The starting design is a nanobody (VHH) that reaches across the helices and N-terminal loop of its target, a HigA family addiction module antidote protein from Burkholderiales.

Target: MTPMHNPPHPGAVLSDWLEGLDGITITAFAAHLGVTRATLSRILNGHASITPDIAIRLEEALGASREMWCGMQMAYDLWIAAQKPRKRIEPLARPATAVKKEDTTGA

Starting nanobody: QVQLVESGGGLVRTGGSLRLSCAASGSISRILITKWYRQAPGLQREWIATIFDGGTTKYASSVEGRFTGSRENEETVYLYLNNLEPEDTAVYYCEVLIYPTYRFYWGQGTQVTVSS

In silico complex, binder last:
Amino acid sequence: MTPMHNPPHPGAVLSDWLEGLDGITITAFAAHLGVTRATLSRILNGHASITPDIAIRLEEALGASREMWCGMQMAYDLWIAAQKPRKRIEPLARPATAVKKEDTTGA
Amino acid sequence: QVQLVESGGGLVRTGGSLRLSCAASGSISRILITKWYRQAPGLQREWIATIFDGGTTKYASSVEGRFTGSRENEETVYLYLNNLEPEDTAVYYCEVLIYPTYRFYWGQGTQVTVSS
């Protein structure tokens, strides 16, 4: 069985990508994307999510699809939420849905 | 289940070339990111290359200009090792981010041995 890791925050993936682009600064890349440096920095540091708007901009700038960026964000968010202690929620039982198909009388 | 297999290692003379393969199988649609590492006996594992979806690549300075990564298809990425030197002798590993799981997986490694 192949070992696997937890879903990464997409900001870490983006940070690695920017390092591969030979010296582009956070400020320069934010300007290229049309966002503030603060917005981009929070994403890179894992303090903000990649939104669909940012994912579209990243696709245009880097070529990786908006679906990849959003999918990574969703996978990370689900993994984080699942790590927290959770009270079990029972499936909702609906008295009205117990009506037999031939016995339905709306009156 | 995702399985990840490195292959293409072997014995080669100094100055020679090899092509390593990182191939994923199982419940996958696409490799999104490939990172290559190597570990020589008694040393720490060393990052050497990353191939991003879309073609952007990054290399460690120790291998830049000699190693080239490329995507073969949705499930296979290559690392071309050129002008090999004895200090390149190591087990080479890939770590890949996979769609649709959006998780990283490691392979078991492939041995590269460079003789003088």

Residues are numbered sequentially along each chain, not by an antibody scheme. Every structure and outcome here is a model's prediction, and no binding was measured.

In CDR1, L32 rests on target M68 and K35 forms a salt bridge with target D16. CDR2 lies over target W17. CDR3 spans the target's N-terminal loop and the helix bearing M68 and M72.

Problem: F52 in CDR2 lies against target D16 and W17. What does F52→S do?

Solution: It is predicted to be helpful. S52 touches target W17 and A64, and the nanobody's D53 gains hydrogen bonds to target S65. Removing the ring probably lets CDR2 settle closer. We keep S52.

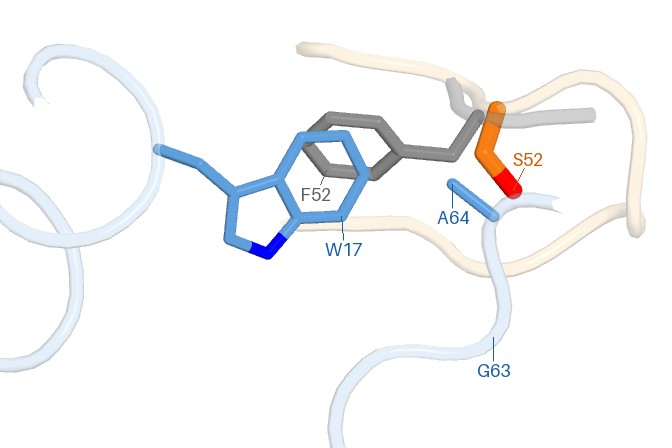
F52→S near target W17, G63 and A64, with the old side chain gray, the new one orange and target residues blue. Throughout, dashed lines are the polar contacts of just the one model drawn; the discussion ignores those that don't recur across predictions.

Problem: S52 and K58 both touch target W17, while P100 in CDR3 has no steady partner. How does S52→L/K58→R/P100→G fare?

Solution: It is far less likely to bind, by the model, which finds no reliable pose. Leucine may crowd position 52 again, or glycine may loosen CDR3. We set it aside.

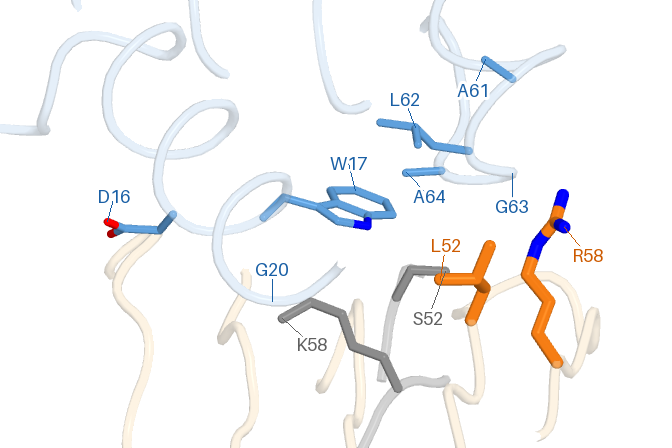
S52→L and K58→R near target W17, G20 and A64.

Problem: Y102 in CDR3 lies across target G71, M72 and A75. What follows from Y102→T?

Solution: The prediction is severe harm, with no convincing complex. Glycine and alanine leave a flat patch on a helix, which a ring can presumably cover and a short threonine cannot. Y102 stays.

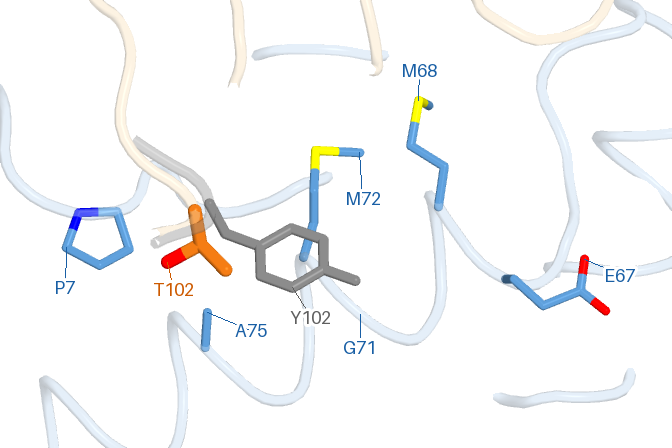
Y102→T on the earlier pose, beside target G71, M72 and A75.

Problem: T56 in CDR2 hydrogen-bonds to the backbone of target L62 and touches G63. With Y102 still on its helix patch, what about T56→A/Y102→L?

Solution: The pair is predicted to be very harmful, and the docking becomes uncertain. Alanine lacks the hydroxyl and leucine the flat ring, so either could be responsible. Neither is kept.

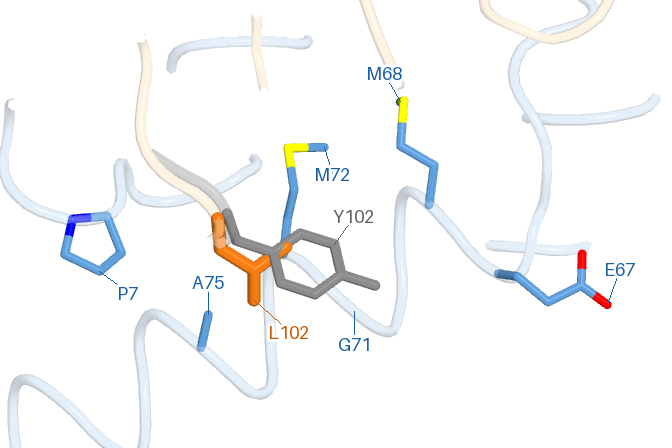
Y102→L on the earlier pose, beside target G71, M72 and A75.

Problem: T101 in CDR3 grazes target A75, which Y102 also covers. What happens with T101→L/Y102→I?

Solution: Modelled binding is much less likely, with no settled pose, so we discard it. L101 may contribute, but the loss of tyrosine is what these Y102 variants share.

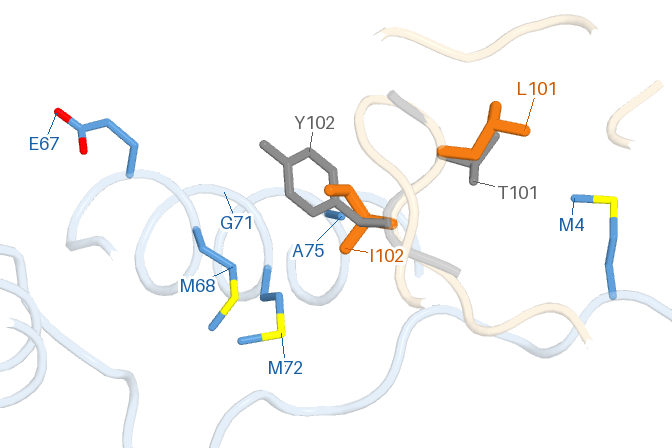
T101→L/Y102→I on the earlier pose, near target G71, M72 and A75.

Problem: In CDR3, R103 lies along target M4 and P7, and F104 against target P8 and V13. Where does R103→E/F104→Y lead?

Solution: It is predicted to be harmful and is dropped. E103 hydrogen-bonds to target H5, but Y104 only brushes V13. The added hydroxyl may suit this nonpolar spot poorly, though the charge reversal could also matter.

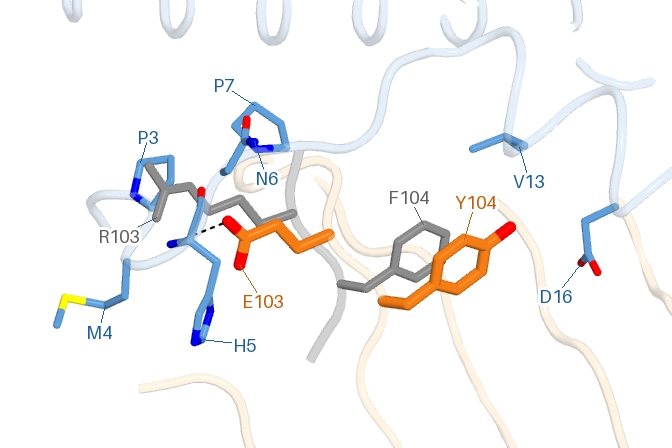
R103→E/F104→Y near target H5, P7 and V13.

Problem: K58 in CDR2 leans on target W17. What does K58→R do alone?

Solution: The model finds it harmless, but no better. R58 reaches target L21 and hydrogen-bonds to the backbone of A61, while the nanobody's T56 loses its bond to target L62. Gains and losses may cancel, and K58 stays for now.

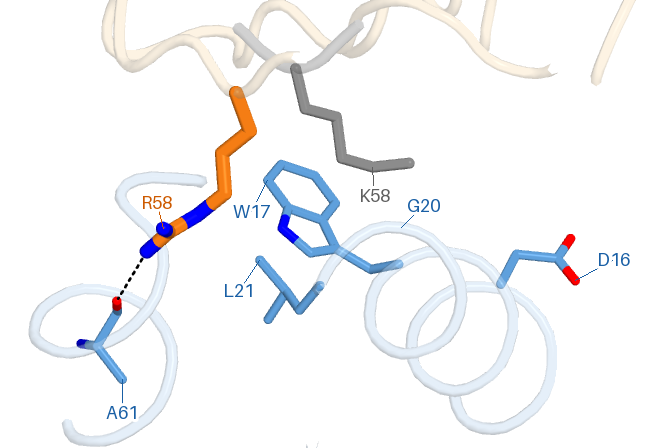
K58→R near target W17, L21 and A61.

Problem: I33 in CDR1 touches target M68, and E95 in CDR3 skims target H5. How does I33→L/E95→T compare?

Solution: It is more likely to bind, by the model. L33 rests on target W17, framework W47 meets target G20, and T95 has no steady partner. Leucine's branching may fit the tryptophan better, although both positions changed. This becomes the best design so far.

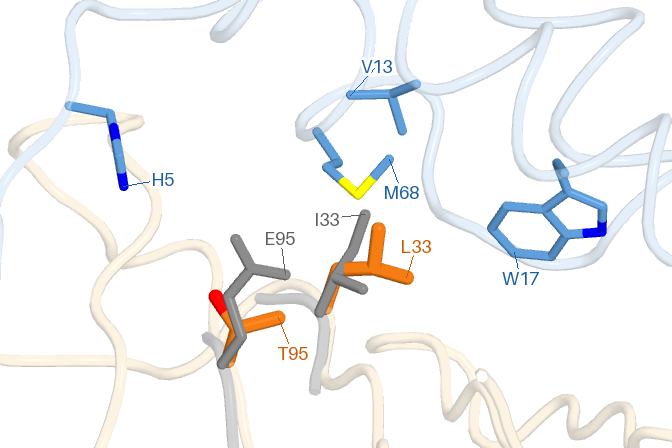
I33→L/E95→T with target H5, W17 and M68.

Problem: In CDR3, L97 nestles against target M68 and M72, and Y105 against target T2 and M4. What comes of L97→Y/Y105→H?

Solution: A large predicted loss, with no dependable pose. Tyrosine may be too bulky beside the methionines, or histidine may cover the N-terminus less well. Both are dropped.

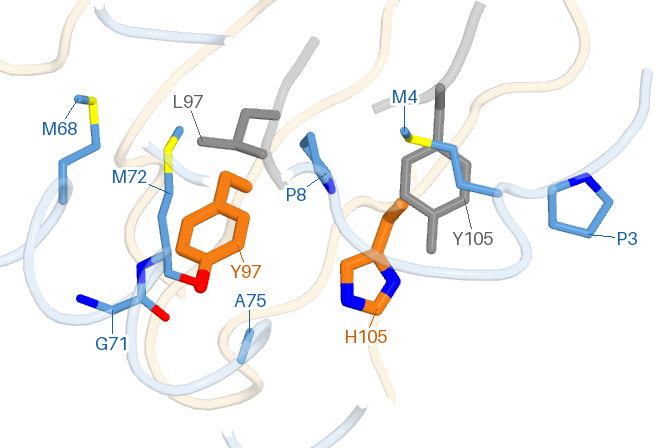
L97→Y/Y105→H near target M4, M68 and M72.

Problem: R103 now runs along target H5 and P7. What is the effect of R103→T?

Solution: It is predicted to be harmless. Threonine touches the same residues, suggesting that arginine's length and charge are dispensable. With nothing gained, R103 stays.

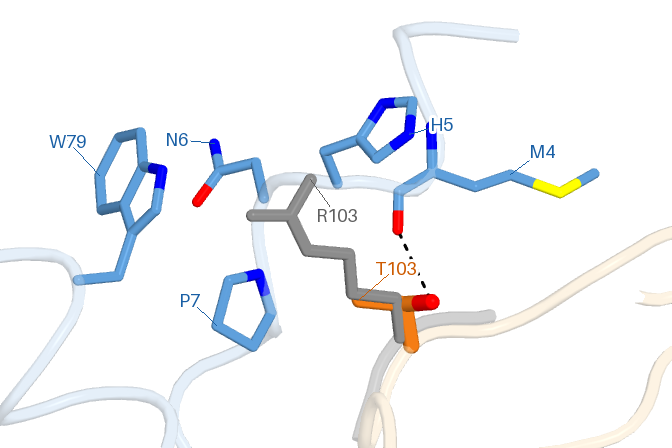
R103→T beside target H5, N6 and P7.

Problem: L33 sits on target W17, and T56 hydrogen-bonds to the backbone of target L62. What about L33→I/T56→I?

Solution: By the model, it is far less likely to bind and has no clear placement. Earlier designs docked with I33, so suspicion falls on losing the T56 hydroxyl. We keep neither.

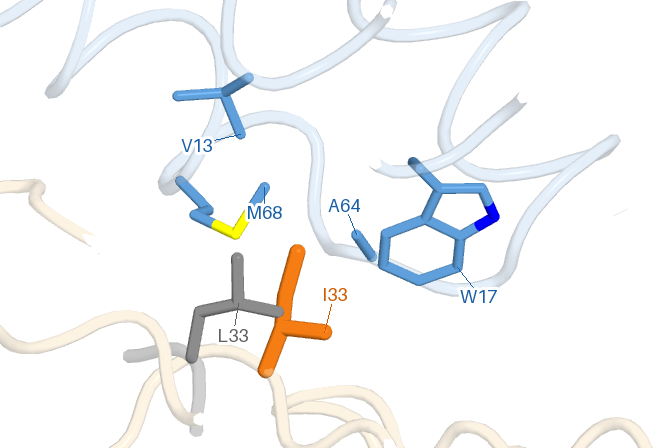
L33→I near target V13, W17 and M68.

Problem: D53 in CDR2 hydrogen-bonds to the side chain and backbone of target S65, and L33 still meets target W17. How does L33→F/D53→G fare?

Solution: It is predicted to be strongly harmful, leaving no credible complex. Glycine cannot make aspartate's side-chain bonds, and phenylalanine may crowd the tryptophan. The best design so far stands.

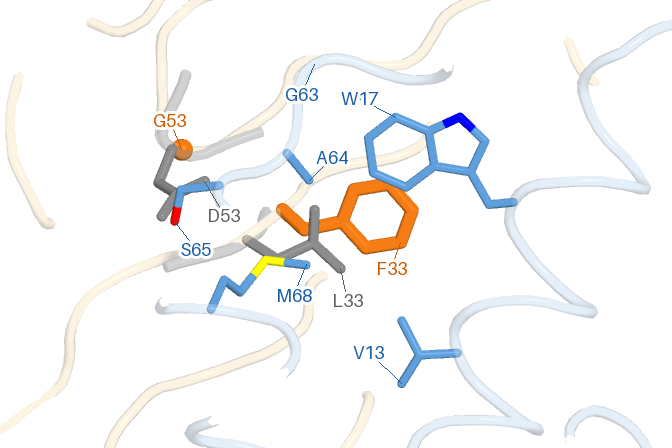
L33→F/D53→G near target W17, S65 and M68.

Problem: G54 in CDR2 hardly reaches target G63, and K58 lies on target W17. What does G54→L/K58→R bring?

Solution: The model rates it helpful, and we keep both. L54 spreads over target E59, G63, A64 and S65, while R58 touches target W17 and L21. The nanobody's S52 and T56 now hydrogen-bond to the backbone of target G63. Since K58→R alone was neutral earlier, leucine's added coverage is the likelier cause.

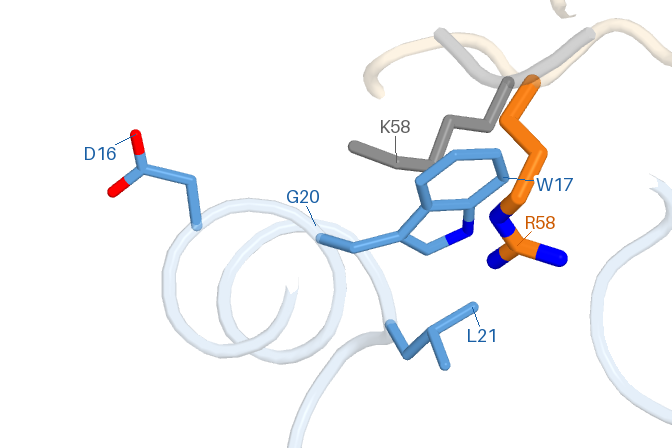
K58→R near target W17, G20 and L21.

Problem: T95 has no steady contact with the target. What if we reverse its mutation with T95→E?

Solution: Predicted binding is about unchanged, so T95 stays. Glutamate finds no partner either, which suggests that L33 supplied the earlier gain.

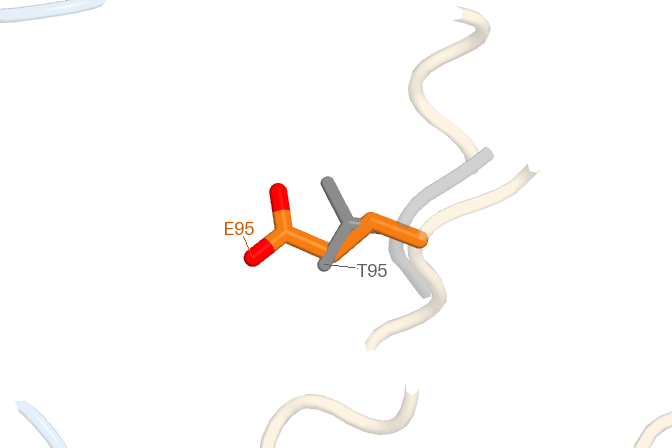
T95→E, with no target residue close enough to draw.

Problem: L33 touches target W17, and R103 follows target H5, N6 and P7. What results from L33→I/R103→Y?

Solution: This design is less likely to bind, by the model, and is dropped. Y103 keeps those partners and hydrogen-bonds to the H5 backbone, but I33 shifts from target W17 to M68. That shift plausibly explains the loss, though tyrosine may share the blame.

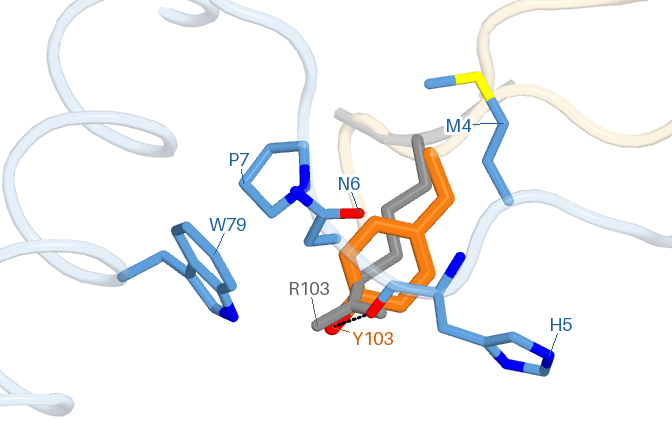
R103→Y beside target H5, N6 and P7.

Problem: I28 in CDR1 makes no lasting contact with the target. What does I28→N do?

Solution: It is predicted to be harmless, presumably because asparagine also stays clear of the interface. The best design so far is unchanged.

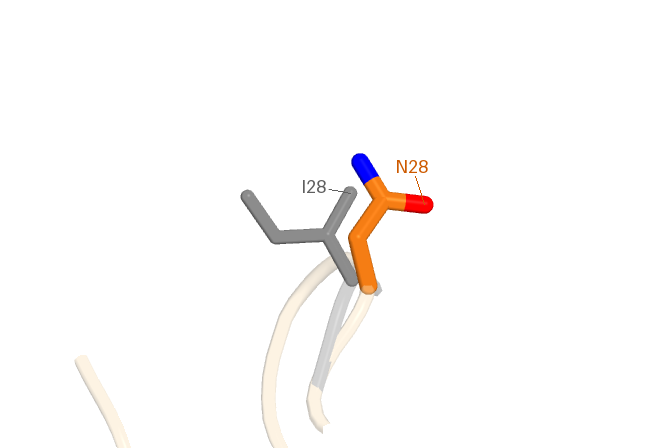
I28→N, with no target residue close enough to draw.

Problem: I28 and T95 have no steady partners, while R103 lines target H5, N6 and P7. What about I28→N/T95→E/R103→V?

Solution: Together they are predicted to be helpful, and we keep them. V103 touches the same residues as arginine, and N28 and E95 remain without partners. Those two were each neutral alone, which points to valine or the combination, but the contacts do not explain the gain.

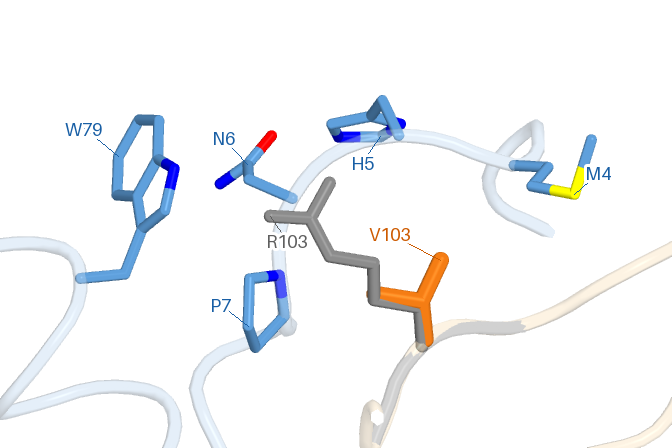
R103→V beside target H5, N6 and P7.

This design is the best overall, carrying I28→N/I33→L/F52→S/G54→L/K58→R/R103→V, with E95 back as it began. The model places it confidently and finds it far more likely to bind than the start.

Final nanobody: QVQLVESGGGLVRTGGSLRLSCAASGSNSRILLTKWYRQAPGLQREWIATISDLGTTRYASSVEGRFTGSRENEETVYLYLNNLEPEDTAVYYCEVLIYPTYVFYWGQGTQVTVSS

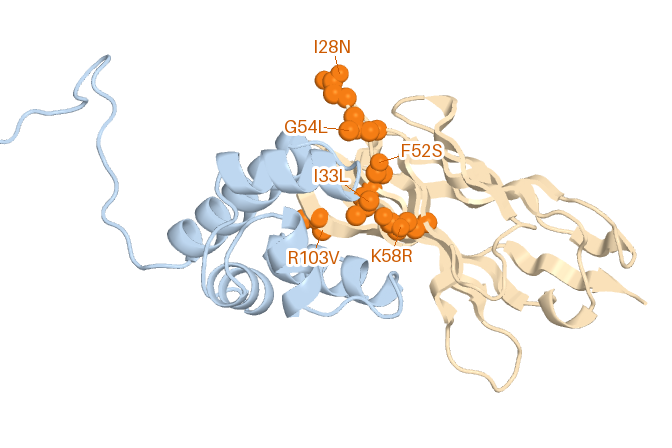
The final complex, with the target pale blue, the nanobody pale orange and side chains that differ from the start as orange spheres.

What does this target want? Along its G63 to S65 loop, the predictions favor a close-fitting CDR2: small S52, hydrogen-bonding D53 and T56, and L54 for coverage. Near target W17 they favor the nanobody's L33, with K35 retaining its salt bridge to target D16 and either lysine or arginine at 58. On the target's M68 to A75 helix they favor aromatic Y102 and aliphatic L97. Compact V103 and nonpolar F104 suit the target's N-terminal loop and V13, while nanobody positions 28 and 95 appear tolerant.

The clearest things to avoid are a bulky ring at 52 and trading Y102 for a short side chain. The predictions also discourage aliphatic replacements at 102, removing the polar groups at 53 and 56, and enlarging 33 or 97, though that evidence comes from combined mutations.